Engineer: The target is maltose O-acetyltransferase, and the site is a mostly helical surface where hydrophobic and aromatic side chains are flanked by lysines. The design is a 72-residue minibinder.

Target sequence: MWTKKKKIYFILYSLTAKWLPESRHSSFFKKTRQFWTKYIISSMGRNVNVEKGAHFTPELSIGNNSGIGIKCELYGKITIGNDVLMGPEVIIYTQNHCTRDKNKSIISQGYDDMKPVSIGNDVWIGRRVMIMPGCKIGNGCVIAAGAVVTKNMPDYTIVGGVPARVLKKRGS

Starting binder: MSKIRFTGATIFEDRDEDGDKRVVAVLKFDDDDGEEIEVPPAFYSDNDEDLELLKRFLRRLVEYLYEVINSD

Modelled complex:
């Protein structure tokens, strides 16, 4: 939920701490972004790595030992479990523009209702994966780089492609 | 935010509970409802030159915020 305090923190984060060098260069860059992220988002677990350029909003929850990769864009209500490896430039949407009224321009119709995204535990999200509104990613999933996830993915599967499909079960 | 006034800042160096050095900028605002809002951002470093640079940048940011938020 956006409060006045969170809005101020978010603006200041976006101007400053967001652009500190990548966490691999100093644990203090990592600690600084953790500090700011904790005061912006809904909940944050232990040992969360927030990388350079990460964008997120207050409705984010993220569990222990998880990360937000370099220049990721996380929009709206997103729940991320524990032990999630998120590659660079992942994009997660939770809303679409409304297009239902063909007699109005799309820009004038606003947005559909928010459809939260959930990501389970022990998930690996590859570079430049896009996750569309309302998707539920099961525990233990591996999402191949560049995939576009448009529907729920079952526990312990390897998925890929545009649109993403289950390629095989993990460990088989 | 046209409804918020920036009322002041205190910038200082301290250590957190883990003993790690940081620069803290406690920024103070008043909203239209008369509520005080404090936002204490921090930046971590173990390098004293970086900490001094951060204090200078934060002092300049405070001056900018005062001008931009409180004009009009």
């Amino acid at each position: 939920m956006w409060t006045k305090k969170k809005k101020i923190y978010f603006i200041l984060y976006s101007l400053t701490a967001k652009w500190l060098p990548e966490s691999r260069h100093s644990s203090f860059f990592k600690k600084t972004r953790q500090f700011w992220t904790k005061y912006i988002i809904s909940s944050m677990g232990r040992n969360v790595n927030v990388e350079k350029g990460a964008h997120f909003t207050p409705e984010l929850s993220i569990g222990n030992n998880s990360g937000i990769g370099i220049k990721c864009e996380l929009y709206g209500k997103i729940t991320i479990g524990n032990d999630v490896l998120m590659g660079p430039e992942v994009i997660i949407y939770t809303q679409n523009h409304c297009t239902r009224d063909k007699n109005k321009s799309i820009i004038s119709q606003g947005y559909d209702d928010m459809k939260p995204v959930s990501i389970g535990n022990d998930v690996w999200i590859g570079r430049r994966v896009m996750i569309m509104p309302g998707c539920k990613i099961g525990n233990g999933c591996v999402i191949a780089a560049g995939a576009v996830v448009t529907k729920n993915m079952p526990d312990y599967t390897i998925v890929g492609g545009v649109p993403a499909r289950v390629l095989k079960k993990r460990g088989s | 935010m046209s409804k918020i006034r920036f009322t002041g800042a205190t910038i200082f160096e301290d250590r957190d509970e883990d003993g790690d050095k940081r620069v803290v900028a406690v920024l103070k605002f008043d909203d239209d409802d008369g509520e005080e809002i404090e936002v204490p951002p921090a930046f971590y470093s173990d390098n004293d030159e970086d900490l001094e640079l951060l204090k200078r940048f934060l002092r300049r940011l405070v001056e900018y915020l005062y001008e931009v938020i409180n004009s009009d």

How do they meet?

Analyst: Every structure and binding effect here comes from computation, with nothing measured. Binder Phe29, Ile37 and Val39 cover the target helix running through Lys4, Ile8 and Tyr9. Binder Phe43 and Tyr44 lie around target Thr32 and its aromatic neighbors, while binder aspartates pair with target Lys4 and Lys31. Each variant is built on and compared with the template, the best design so far.

Engineer: Take p.Pro40Met. This binder loop proline rests against target Tyr9 and hydrogen-bonds to it through the backbone. What happens?

Analyst: The variant ranks better and becomes the template. Met40 keeps the backbone hydrogen bond but gives up the packing against Tyr9, and binder Phe43 now reaches target Leu20. Releasing proline's backbone constraint may let the nearby strand settle more closely.

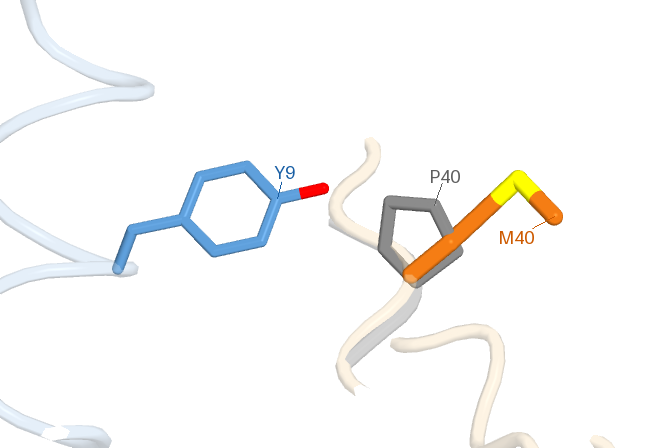
The p.Pro40Met mutation near target Tyr9, with the old side chain gray, the new one orange and the target blue. In every panel, a dashed line is a polar contact in that particular model; only those that persist from model to model count as bonds in the text.

Engineer: What about p.Phe43Leu? In the binder's fourth strand, Phe43 sits among target Thr16, Ala17, Leu20, Thr32 and Trp36.

Analyst: It is predicted to weaken binding greatly, so Phe43 stays. Leucine only grazes Thr32 and Trp36, and a new contact between binder Leu65 and target Leu12 does not compensate. Leucine is hydrophobic too, but probably lacks the shape to fill this pocket.

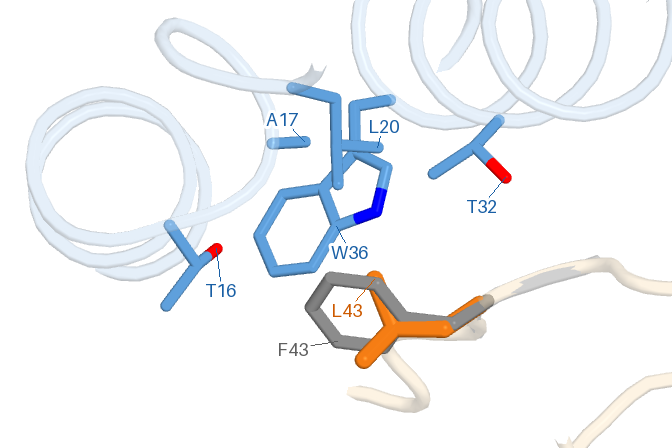
The p.Phe43Leu mutation among target Thr16, Ala17, Leu20, Thr32 and Trp36.

Engineer: Binder Leu27, in the second strand, brushes target Leu12. How does p.Leu27Gln fare?

Analyst: It ranks worse and is dropped. Glutamine makes the same faint contact, so the contacts do not explain the result. A polar amide may be poorly suited to these hydrophobic surroundings.

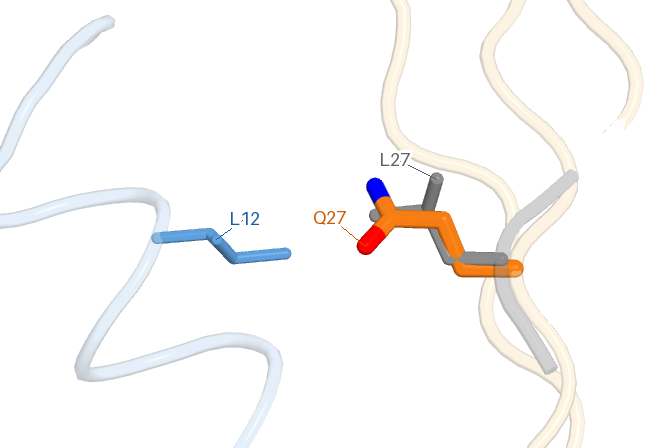
The p.Leu27Gln mutation beside target Leu12.

Engineer: On the same strand, Arg22 is just within reach of target Phe35. What does p.Arg22Met do?

Analyst: It ranks about the same, and the template is unchanged. Methionine has no lasting contact with the target, which suggests that the light touch on Phe35 contributes little.

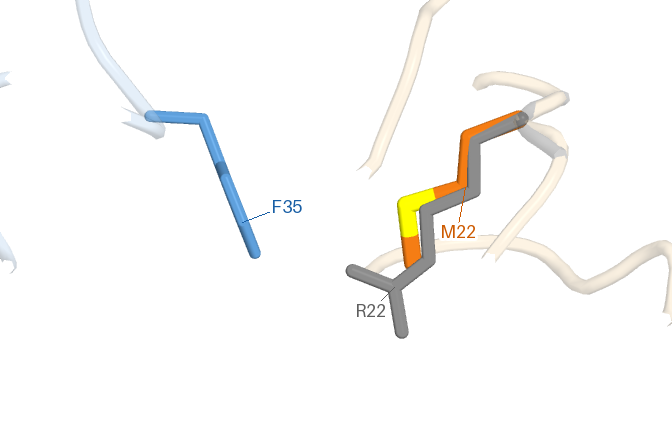
The p.Arg22Met mutation near target Phe35.

Engineer: Consider p.Phe43Ser, replacing the binder ring that lies between target Thr16, Ala17, Leu20, Thr32 and Trp36.

Analyst: That is computed to be strongly unfavorable and is not kept. Serine retains only a marginal contact with Thr32. Such a small, polar side chain likely leaves most of the pocket unfilled.

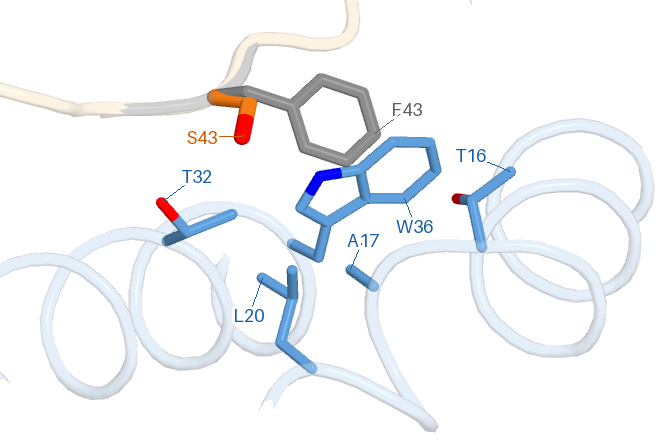
The p.Phe43Ser mutation with target Thr16, Ala17, Leu20, Thr32 and Trp36.

Engineer: Further along the fourth strand, binder Ser45 grazes target Phe28. And p.Ser45Ala?

Analyst: It is predicted to strengthen binding, so Ala45 joins Met40 in the template. Alanine still only grazes Phe28, while binder Asp33 gains a salt bridge to target Lys4 elsewhere. Removing a hydroxyl beside an aromatic ring may lower the cost of shedding water, though the local contacts show no clear cause.

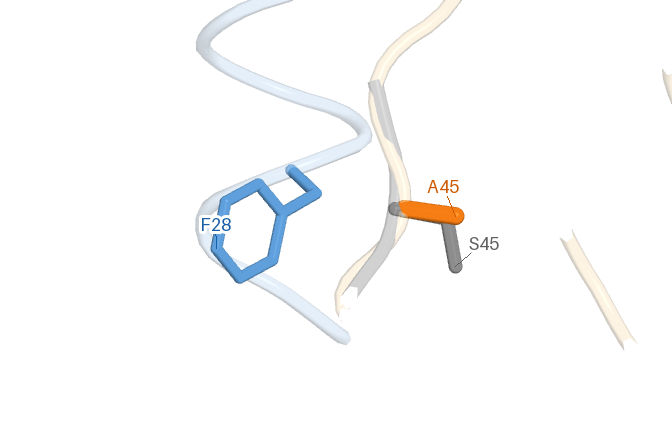
The p.Ser45Ala mutation beside target Phe28.

Engineer: Binder Val26, in the second strand, has no consistent target partner. How does p.Val26Thr compare?

Analyst: It is computed to be neutral, and valine stays. Threonine also stays clear of the target, and the contact between binder Met1 and target Lys7 disappears. Both valine and threonine are beta-branched and suit strands, which may explain the tolerance.

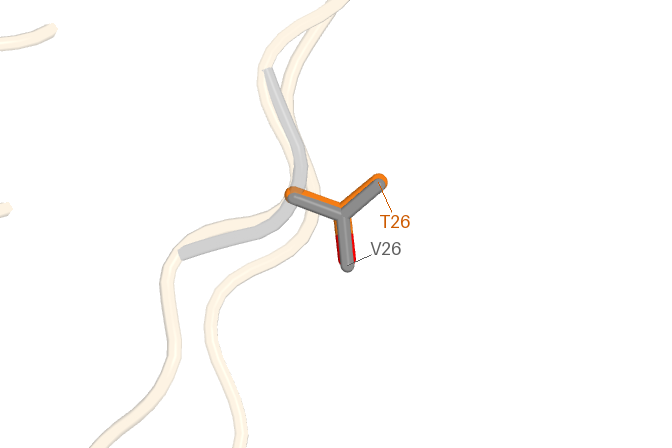
The p.Val26Thr mutation, with no target residue close enough to draw.

Engineer: What follows from p.Phe6Val? This ring in the binder's first strand makes no stable contact with the target.

Analyst: The ranking hardly moves, so the template stands. Valine does not engage the target either. Binder Asp33 loses its bridge to target Lys4, and binder Val39 its contact with target Lys5, apparently at little cost.

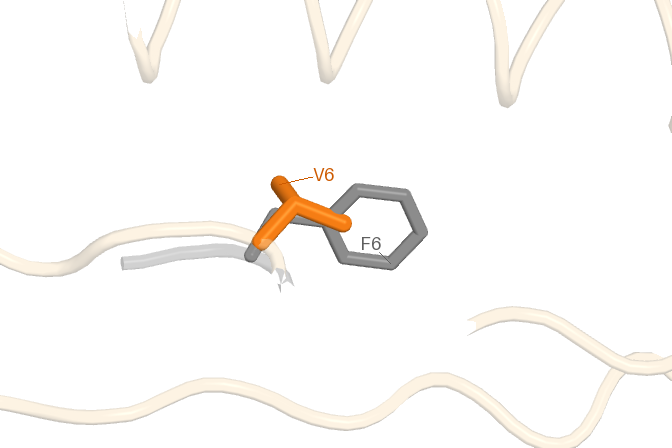
The p.Phe6Val mutation, with no target residue in drawing range.

Engineer: Binder Ile4, in a loop, lightly contacts target Ile8. What about p.Ile4Leu?

Analyst: Predicted binding is about the same, and the mutation is not adopted. Leucine sits more firmly against Ile8, but binder Ile37 loses contact with target Lys5 and Ile8. The gain and losses may cancel.

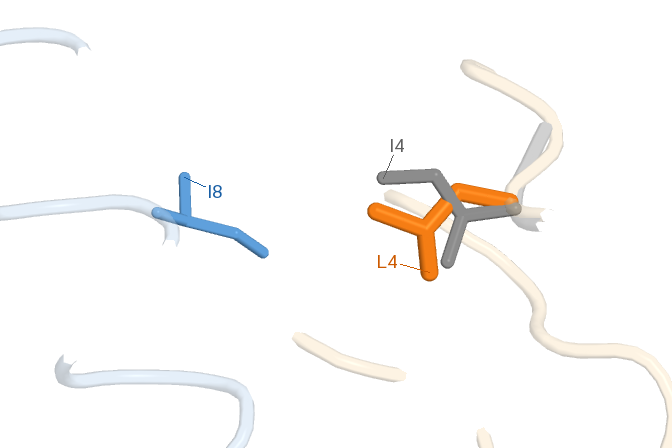
The p.Ile4Leu mutation next to target Ile8.

Engineer: In the binder's helix, Val62 has no lasting target contact. How does p.Val62Ile rank?

Analyst: About level with the template, which keeps valine. Isoleucine finds no target partner either, so its extra carbon seems to add nothing to the interface.

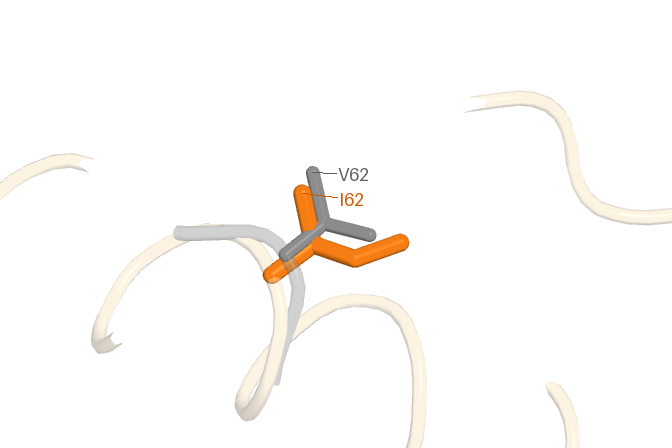
The p.Val62Ile mutation, with no target residue near enough to show.

Engineer: And p.Lys21Arg, at a second-strand binder lysine that does not engage the target?

Analyst: The computed effect is neutral, and lysine remains. Arginine preserves the charge and likewise makes no steady contact, which probably accounts for the result. The bridge from binder Asp33 to target Lys4 drops out again.

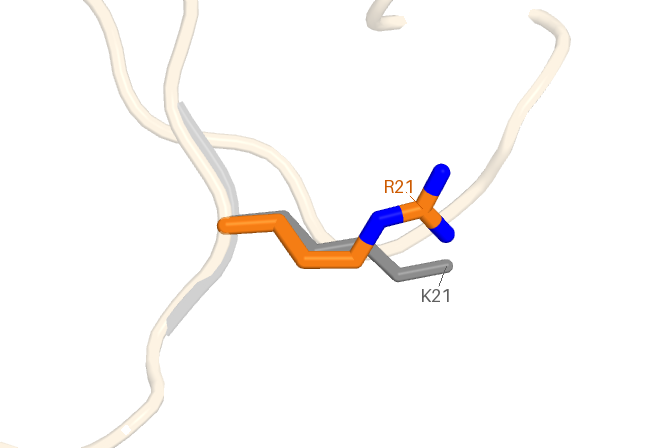
The p.Lys21Arg mutation, with no target residue close enough to appear.

Engineer: Binder Asp20, on the same strand, lies against target Phe28 and forms a salt bridge with target Lys31. What does p.Asp20Gln do?

Analyst: It ranks far worse, so Asp20 is retained. Glutamine holds neither contact, and binder Asp16 and Asp18 lose their bridges to Lys31, as does binder Asp33 to target Lys4. Binder Leu27 and Pro41 gain contacts with target Leu12 and Phe35, respectively, and the backbone of binder Ala42 hydrogen-bonds to target Tyr39, but these do not make up the loss. The charge at position 20 plausibly anchors the whole acidic cluster around Lys31.

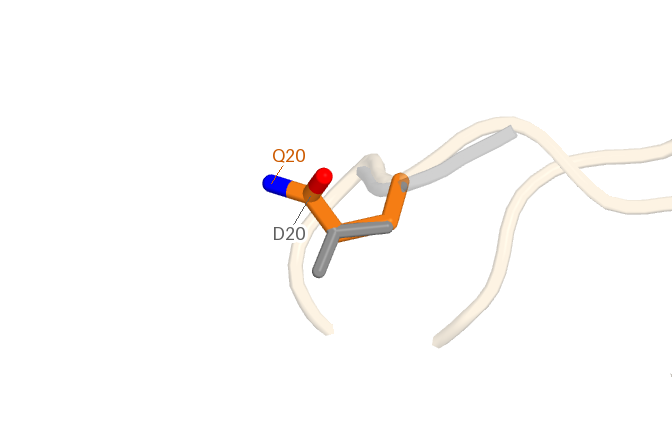
The p.Asp20Gln mutation, with the old binder laid onto the new pose and no target residue close enough to draw.

Engineer: Binder Phe12, in the first strand, has no regular contact with the target. How about p.Phe12Tyr?

Analyst: Predicted binding is essentially unchanged, as is the template. Tyrosine makes no stable target contact, so the added hydroxyl appears to be tolerated without being useful.

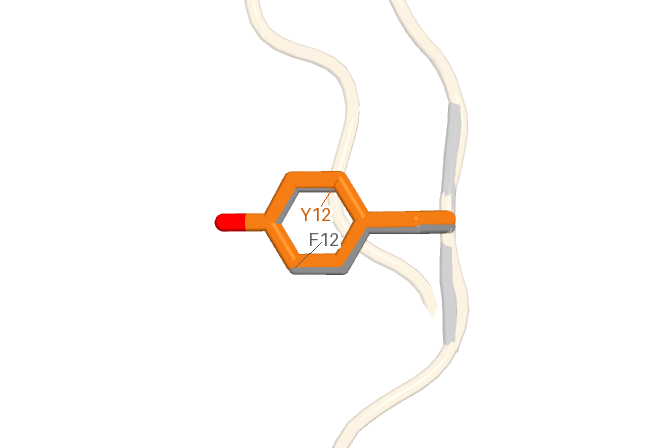
The p.Phe12Tyr mutation, with no target residue within drawing distance.

Engineer: How does p.Phe43Tyr fare? The binder's phenylalanine here contacts target Thr16, Ala17, Leu20, Thr32 and Trp36.

Analyst: It is computed to be strongly unfavorable, and the template keeps Phe43. Tyrosine hydrogen-bonds to Thr16 and still lies against Thr16, Thr32 and Trp36, but loses Ala17 and Leu20. Its hydroxyl probably keeps the ring from settling into the nonpolar end of the pocket, a cost the new bond does not repay.

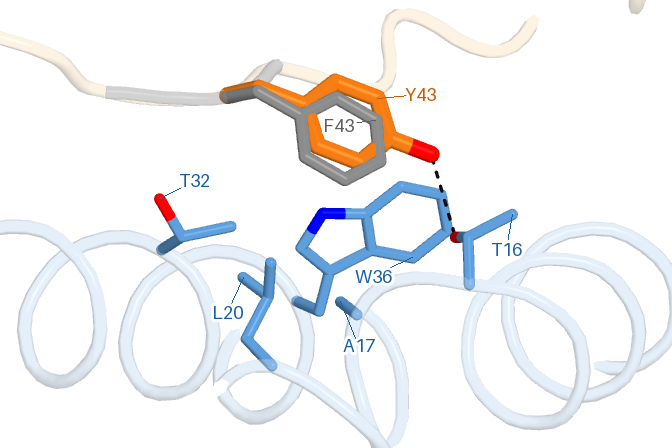
The p.Phe43Tyr mutation among target Thr16, Ala17, Leu20, Thr32 and Trp36.

Engineer: Binder Asp33, in a loop, forms a salt bridge with target Lys4. What happens with p.Asp33Leu?

Analyst: It ranks about the same and is not carried forward. Leucine loses the bridge and gains no replacement. That bridge also vanishes in other neutral variants, so it looks dispensable, perhaps because binder Asp31 already pairs with Lys4.

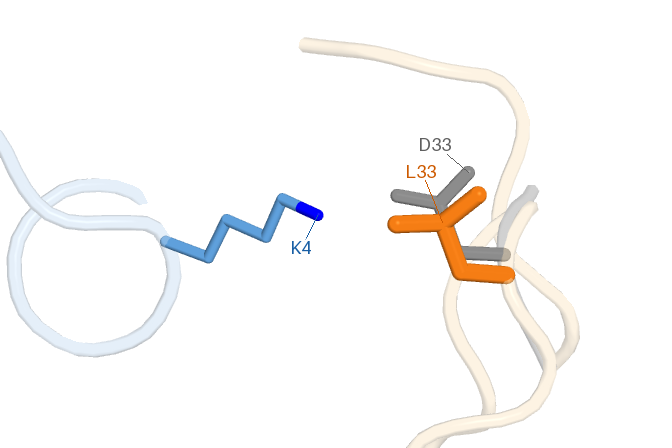
The p.Asp33Leu mutation near target Lys4.

Engineer: Another binder loop aspartate, Asp46, rests against target Phe28. What about p.Asp46Glu?

Analyst: It is computed to be neutral, so aspartate stays. Glutamate keeps the contact with Phe28, while binder Asp33 loses its bridge to target Lys4. The loop seems to have room for a longer side chain of the same charge.

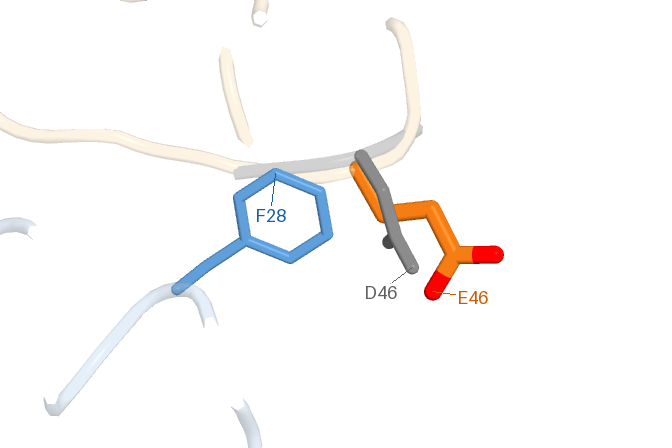
The p.Asp46Glu mutation beside target Phe28.

Engineer: In the binder's helix, Leu61 makes faint contact with target Thr16. How does p.Leu61Thr compare?

Analyst: It is predicted to weaken binding greatly and is discarded. Threonine sits more firmly against Thr16, but the binder shifts on the target. Binder Asp16 and Asp18 lose their bridges to target Lys31, and binder Asp20 leaves target Phe28. New contacts from binder Leu27 to target Leu12, and from binder Pro41 and Ala42 to target Tyr39, do not compensate. Leucine may support the packing that holds the binding face in position, which a smaller, polar residue less suited to helices could disturb.

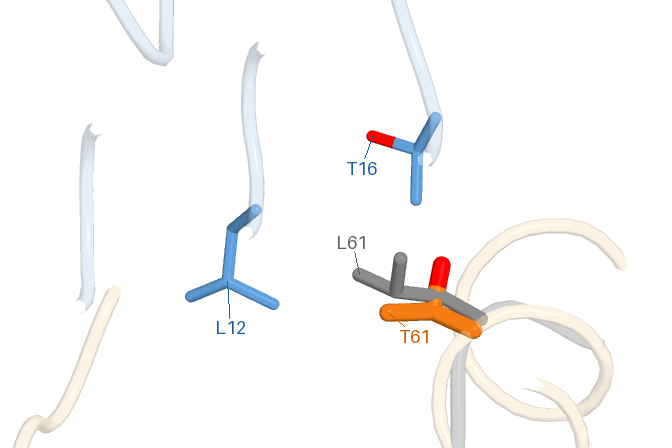
The p.Leu61Thr mutation near target Leu12 and Thr16, with the old binder laid onto the new pose.

Engineer: What does p.Phe43Leu do now that the template carries Ala45? Binder Phe43 still sits among target Thr16, Ala17, Leu20, Thr32 and Trp36.

Analyst: It again ranks far worse, and phenylalanine stays. Leucine only skims Thr32 and Trp36, so the pocket appears to need the ring with either serine or alanine at binder position 45.

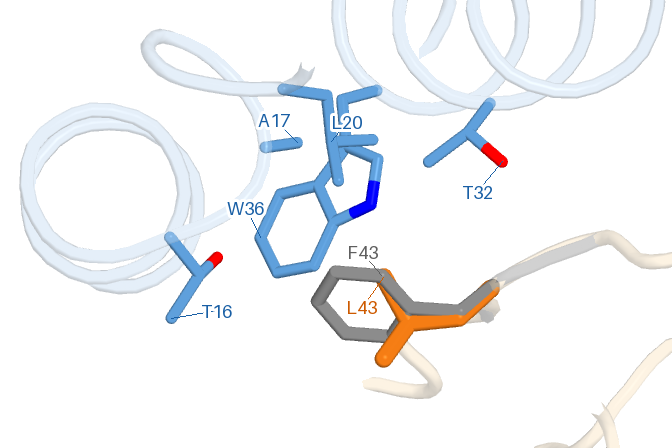
The p.Phe43Leu mutation with target Thr16, Ala17, Leu20, Thr32 and Trp36.

Engineer: Which design is best overall?

Analyst: The one carrying p.Pro40Met + p.Ser45Ala. It ranks far better than the start, and its interface is predicted with confidence.

Final binder: MSKIRFTGATIFEDRDEDGDKRVVAVLKFDDDDGEEIEVMPAFYADNDEDLELLKRFLRRLVEYLYEVINSD

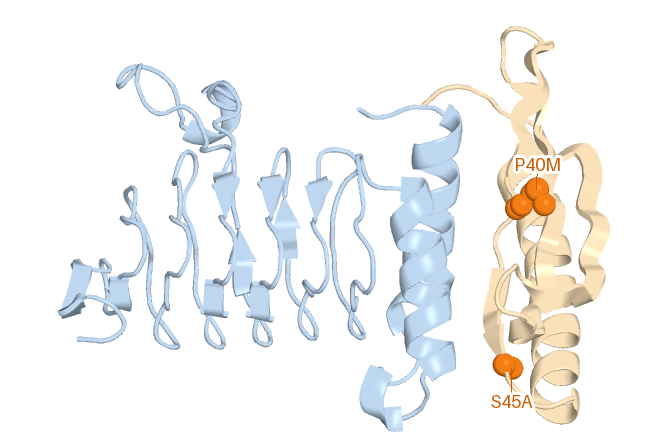
The whole final complex, with the target pale blue, the binder pale orange and the side chains of Met40 and Ala45 as orange spheres.

Engineer: What does this target want from a binder?

Analyst: The predictions favor phenylalanine at binder position 43, filling the pocket between target Thr16, Ala17, Leu20, Thr32 and Trp36, and aspartate at 20, joining binder Asp16 and Asp18 around target Lys31. They prefer methionine to proline at 40 and alanine to serine at 45. Binder Phe29, Ile37, Val39 and Tyr44 supply further modelled packing, though no variant tests them.

They disfavor a smaller or hydroxyl-bearing side chain at 43, a neutral amide at 20, and polar replacements for binder Leu27 and Leu61, even though those leucines hardly touch the target. Mutations at positions with no lasting target contact bring no predicted gain.